User: The target is succinate dehydrogenase assembly factor 2 from Algiphilus, possibly one domain of it.

Target sequence: MRRYTGRMTDTSIPRELRWRLRRGMKELDLVLTRWAEDCYAEASDESRQAFHALLDQEDPDLWSWLMGYRPPPPGVIADMIDDLRRYR

Starting nanobody, numbered sequentially along the chain: EVQLVESGGGLVQPGGSLTLSCAASGSIRRINNAAWYRQAPGKKRELVAGISSDGDTEYMDSVKGRFTISRDNAKNSVYLQMNSLRAEDTAVYYCAARVLLIEGGYFTYLYWGQGTLVTVSS

Predicted starting complex, target first:
Amino acid sequence: MRRYTGRMTDTSIPRELRWRLRRGMKELDLVLTRWAEDCYAEASDESRQAFHALLDQEDPDLWSWLMGYRPPPPGVIADMIDDLRRYR
Amino acid sequence: EVQLVESGGGLVQPGGSLTLSCAASGSIRRINNAAWYRQAPGKKRELVAGISSDGDTEYMDSVKGRFTISRDNAKNSVYLQMNSLRAEDTAVYYCAARVLLIEGGYFTYLYWGQGTLVTVSS
């Protein structure tokens, strides 16, 4: 279920995850944070684990995959990138 | 090559104080967000405190009012002042920082220190 675009306070995201979303690149942080705030709490365990694996990747790789400049590695990273791209 | 070096750990009595320091060295334009984590034996590593590039701070509940995270951007350093220490604060403390590299454009890169041991014991 999608939350309001005006962004409400949301405490469903674990504190450590919220910290990991603050990477310092505004465009990337926005994409990752929006999905996390809207989808993480209701996602499957597999989707949550994939999101954590994605956050372990380097920012240039994440950006290239999200923008479609390069394909992500097949598997959980690619599935998560597909989800993020659809949600944009 | 970027390195984060922690210092300031040691043995301290309950109720005592320690200041941890984390200095970043190498080809750094600046530190963005930084944090202190800790890991006690047999436990998961946990976020203790974080500080953003603009100075906004976060703390785990058990350390609020006792610990203070701070930064000195001119020295590329992050600090954790630990007061009213308790036995449960015993852990290896790790500095983690996202940095902007001189040659890295606008991307940030996450680095970890090797850790500094804090032991709170009578």

Reply: Every structure and effect on binding described here comes from computation rather than experiment.

User: Do tyrosine in place of the binder's Asn32, glutamine in place of Arg98 and arginine in place of Tyr109 strengthen its hold?

Reply: No, predicted binding gets weaker. In the starting design, our reference, CDR3's Arg98 forms a salt bridge with target Asp59, Tyr109 rests against target Pro60, and CDR1's Asn32 grazes target Gly24. The candidate cannot be placed reliably, and no single substitution can be blamed.

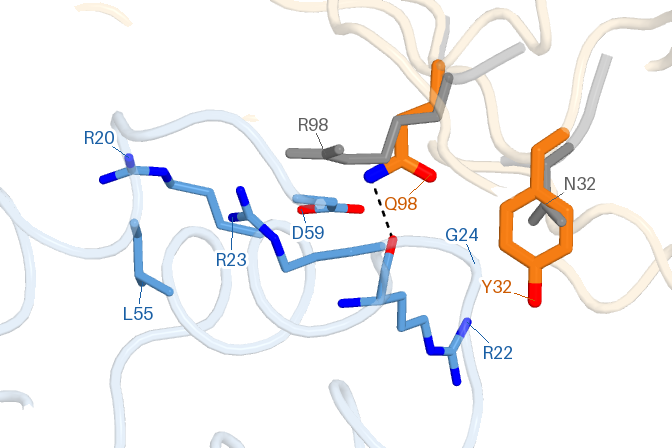
Glutamine in place of Arg98 and tyrosine in place of Asn32, with old side chains gray, new ones orange and target residues, including Gly24 and Asp59, blue. The close-ups each come from a single predicted structure, whose polar contacts are dashed; some don't hold up in repeat predictions, and the text doesn't count them.

User: Does glutamate in place of Arg98 improve recognition of the target?

Reply: No, predicted recognition worsens sharply, with no dependable pose. Arginine pairs with target Asp59 despite lying against the positive target Arg23. Reversing its charge probably turns that pairing into repulsion.

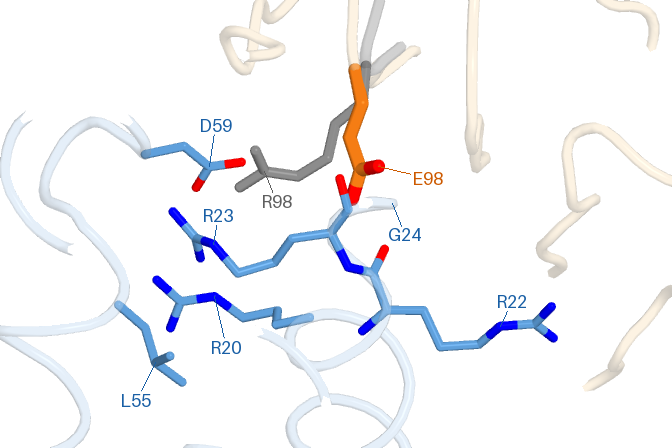
Glutamate in place of Arg98, with target Arg23 and Asp59.

User: True or false: serine in place of Ala34 would boost affinity.

Reply: False; predicted affinity stays about level, and the reference stands. Either residue at this CDR1 position only brushes target Trp19. Binder Ser52 loses its hydrogen bond to target Arg22, apparently at little cost.

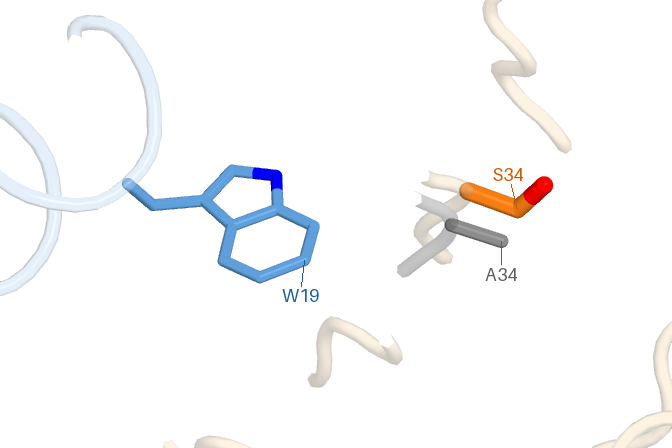
Serine in place of Ala34, with target Trp19.

User: Does lysine in place of Ala35 weaken the interaction?

Reply: Yes, the modelled interaction weakens greatly. This CDR1 alanine sits against target Trp19. No clear pose emerges with lysine, whose long, charged side chain probably cannot fit beside the ring.

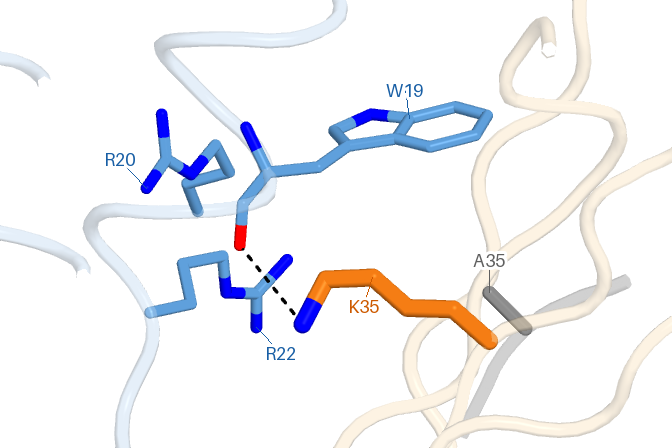
Lysine in place of Ala35, with target Trp19, Arg20 and Arg22.

User: Do methionine in place of Asn33, isoleucine in place of Phe107 and tyrosine in place of Thr108 favour binding or disfavour it?

Reply: They strongly disfavour it in the prediction. CDR1's Asn33 and CDR3's Thr108 hydrogen-bond to the target backbone at Arg22 and Arg23 respectively, while Phe107 nestles against target Met25, Asp59, Pro60 and Trp63. The candidate's placement is uncertain, and the three effects cannot be separated.

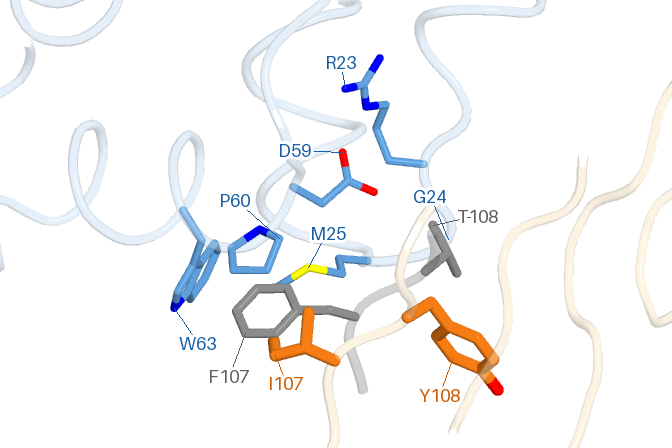
Isoleucine in place of Phe107 and tyrosine in place of Thr108, with target Arg23, Met25, Pro60 and Trp63.

User: Does aspartate in place of Arg98 strengthen the binder's hold?

Reply: No, computed binding gets much weaker, without a settled pose. Like glutamate, aspartate cannot replace the salt bridge to target Asp59 and may repel that residue.

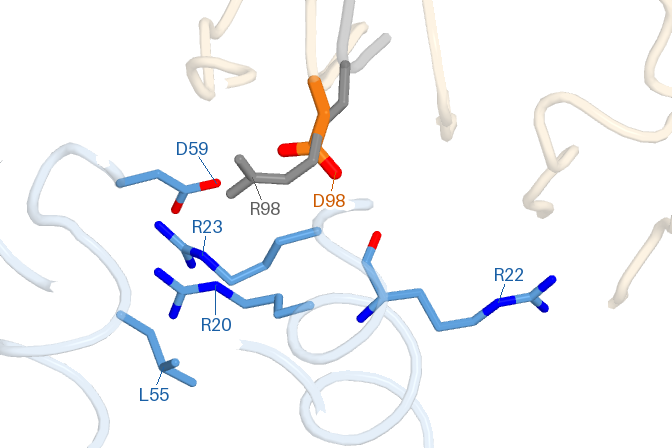
Aspartate in place of Arg98, with target Arg23 and Asp59.

User: Does proline in place of Tyr106 improve recognition?

Reply: Yes, predicted recognition improves, and this becomes the reference. Both residues lie against target Met25, while hydrogen bonds from binder Ser52 to target Arg22 and binder Thr108 to target Asp59 disappear. The contacts don't explain the gain; proline may stiffen CDR3 in a useful shape.

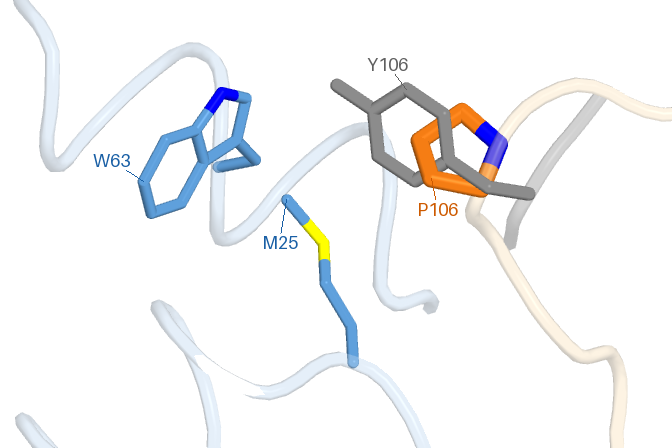
Proline in place of Tyr106, with target Met25 and Trp63.

User: True or false: lysine in place of Gly50 would boost affinity.

Reply: False; expected affinity drops steeply. This CDR2 glycine only skims target Trp19, but the lysine candidate has no reliable pose, suggesting little room for a long, charged side chain.

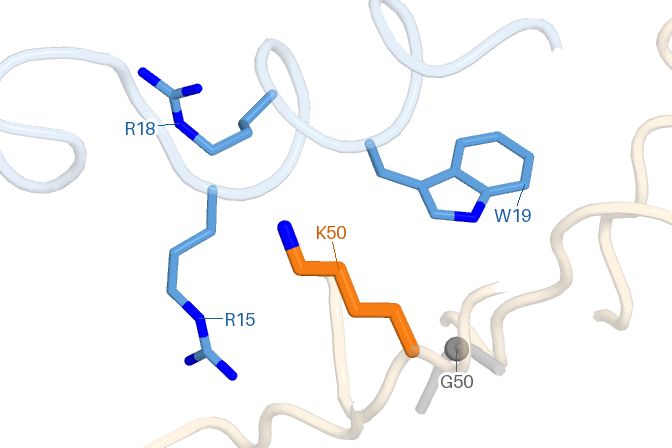
Lysine in place of Gly50, with target Arg15, Arg18 and Trp19.

User: Do tyrosine in place of Asn33, glycine in place of Ser52 and serine in place of Arg98 weaken the interaction?

Reply: Yes, the predicted interaction is far weaker, and its geometry unclear. CDR2's Ser52 hardly meets the target in the reference, so likelier causes are losing Asn33's hydrogen bond to target Arg22 or Arg98's salt bridge to target Asp59.

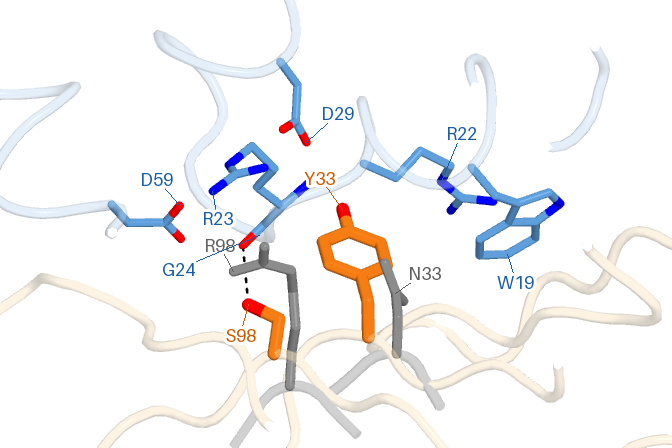
Tyrosine in place of Asn33 and serine in place of Arg98, with target Trp19, Arg22 and Asp59.

User: Does glutamate in place of Asn33 favour binding or disfavour it?

Reply: It is predicted to disfavour it. Glutamate touches target Arg22 but loses asparagine's hydrogen bond to that backbone and its contact with target Trp19. Binder Pro106 also leaves target Met25, although Thr108 regains its bond to target Asp59.

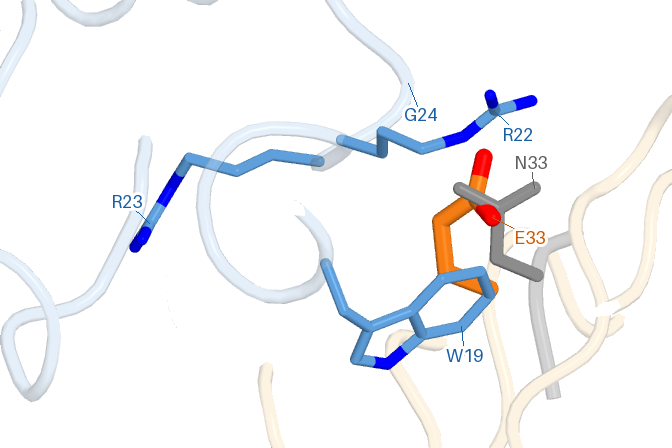
Glutamate in place of Asn33, with target Trp19 and Arg22.

User: Does tyrosine in place of Asn33, by itself, strengthen the hold?

Reply: No, modelled binding gets much weaker even with binder Ser52 and Arg98 intact. There is no trustworthy pose; the ring is probably too bulky where asparagine fits against target Trp19 and the Arg22 backbone.

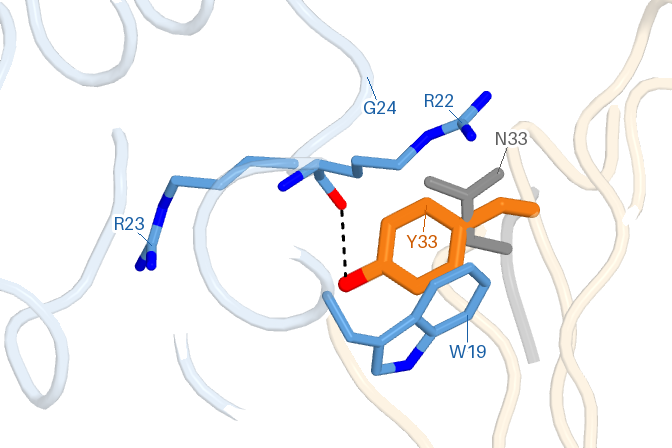
Tyrosine in place of Asn33, with target Trp19 and Arg22.

User: Does glutamine in place of Thr108 improve recognition?

Reply: No, predicted recognition worsens greatly. Threonine hydrogen-bonds to the backbone of target Arg23. Glutamine is also polar but perhaps too long to reproduce that bond, though its own contacts remain uncertain.

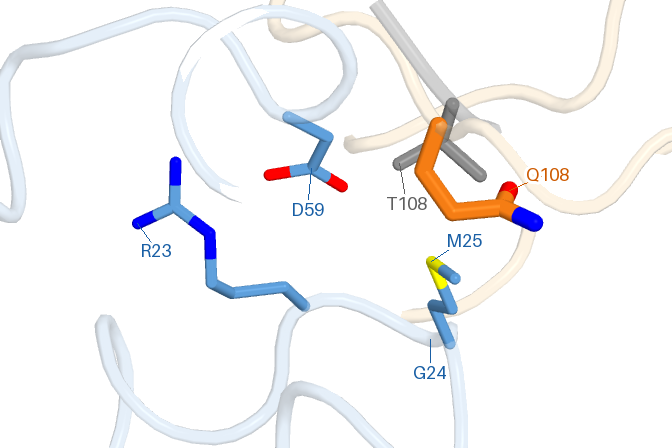
Glutamine in place of Thr108, with target Arg23, Gly24 and Asp59.

User: True or false: aspartate in place of the binder's Glu58 would boost affinity.

Reply: True, predicted affinity goes up, and Asp58 joins Pro106 in the reference. This CDR2 glutamate merely leans on target Arg15, whereas the shorter aspartate adds a salt bridge. The backbones of binder Leu47 and Val48 also gain hydrogen bonds to that arginine, suggesting it is better seated, although Pro106 loses contact with target Met25.

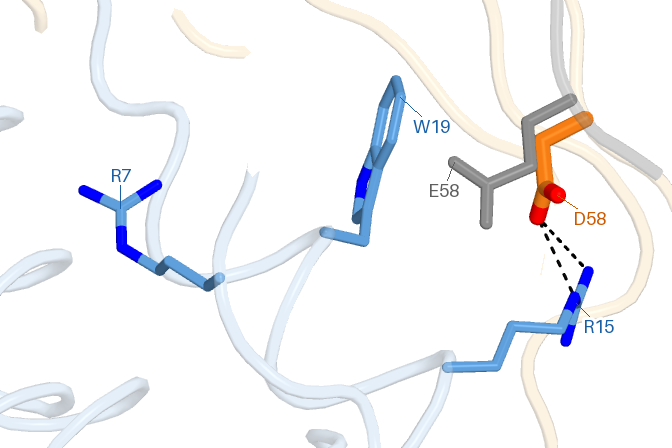
Aspartate in place of binder Glu58, with target Arg15 and Trp19.

User: Does arginine in place of Ile51 weaken the interaction?

Reply: No, the computed interaction tightens, and Arg51 enters the reference. Both residues at this CDR2 position only graze target Trp19, so the contacts leave the gain unexplained.

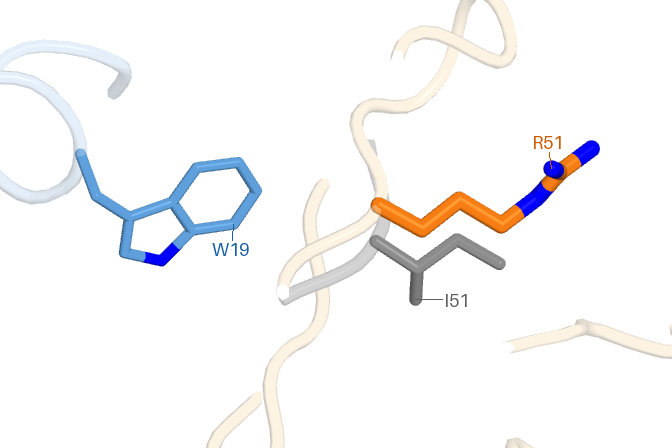
Arginine in place of Ile51, with target Trp19.

User: Do phenylalanine in place of Ser52, isoleucine in place of Asp58 and lysine in place of Tyr109 favour binding or disfavour it?

Reply: They favour predicted binding, and all three are kept. Phe52 trades serine's hydrogen bond to target Arg22, present again in the reference, for packing against target Trp19 and Arg22. Ile58 gives up the salt bridge but spreads across target Arg15, Arg18 and Trp19. Lys109 meets the target's Glu58 instead of its Pro60, which binder Leu101 now covers.

In the framework, Tyr37 gains a hydrogen bond to target Glu16 and Asp61 a salt bridge to target Arg15, while the Leu47 and Val48 backbone bonds vanish. Burying more of target Trp19 plausibly helps, but no substitution can be credited alone.

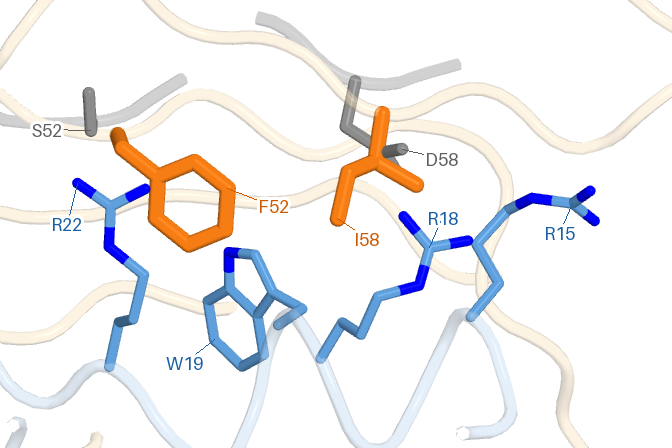
Isoleucine in place of Asp58 and phenylalanine in place of Ser52, with target Arg15, Arg18, Trp19 and Arg22.

User: Does aspartate in place of Asn33 strengthen the hold?

Reply: No, predicted binding gets weaker. Aspartate touches target Trp19 but loses the bond to target Arg22's backbone, probably because it lacks asparagine's hydrogen-bond donor. Target Asp59 also loses its salt bridge with binder Arg98 and its bond to binder Thr108's backbone, while Arg98 gains a bond to target Arg20's backbone.

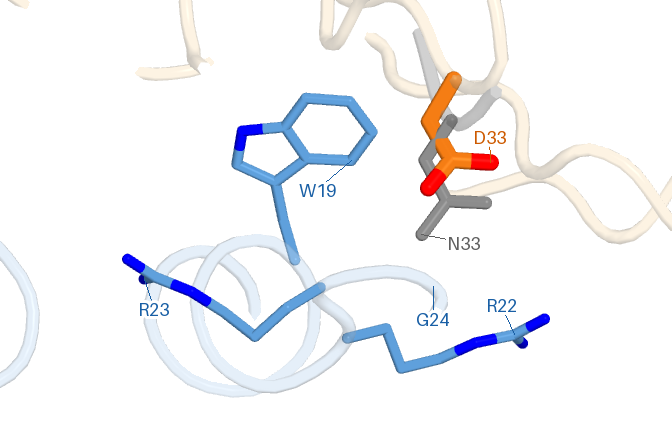
Aspartate in place of Asn33, with target Trp19 and Arg22.

User: Do valine in place of Phe52, isoleucine in place of Val99 and valine in place of Glu103 improve recognition?

Reply: No, modelled recognition worsens. Val52 still meets target Arg22 but exchanges target Trp19 for Met8, and binder Asp56 loses its salt bridge to target Arg22. CDR3 positions 99 and 103 make no lasting target contact before or after, so losing the ring is a plausible but unproven cause.

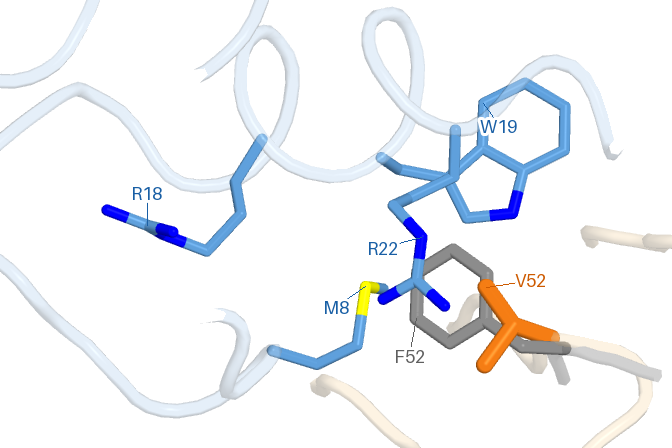
Valine in place of Phe52, with target Met8, Trp19 and Arg22.

User: Which design comes out best overall?

Reply: The one carrying Arg51, Phe52, Ile58, Pro106 and Lys109, which has a confidently modelled interface and is predicted to bind far better than the start.

Its sequence: EVQLVESGGGLVQPGGSLTLSCAASGSIRRINNAAWYRQAPGKKRELVAGRFSDGDTIYMDSVKGRFTISRDNAKNSVYLQMNSLRAEDTAVYYCAARVLLIEGGPFTKLYWGQGTLVTVSS

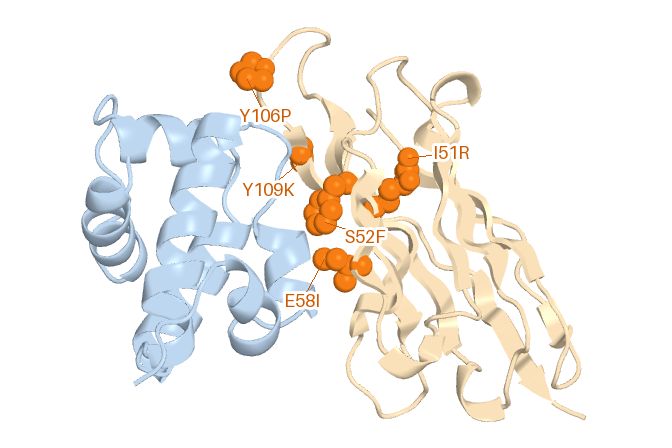
The whole final complex, with the target pale blue, the binder pale orange and side chains that differ from the start as orange spheres.

User: What does this target want from a binder?

Reply: The predictions favour nonpolar cover for target Trp19: small Ala35, alongside aromatic Phe52 and aliphatic Ile58, the last two supported only as part of a group with Lys109. They favour short polar side chains, Asn33 and Thr108, bonding to the backbone of the target's Arg22–Arg23 loop, and Phe107 against target Met25, Pro60 and Trp63. Charges pair up too: binder Arg98 with target Asp59, binder Asp54 and Asp56 with target Arg22, and binder Asp61 with target Arg15. The binder's Pro106 and Arg51 help for less clear reasons.

On the binder, the predictions argue against acids at 33 or 98, tyrosine at 33, glutamine at 108, and lysine at the small positions 35 and 50 beside target Trp19.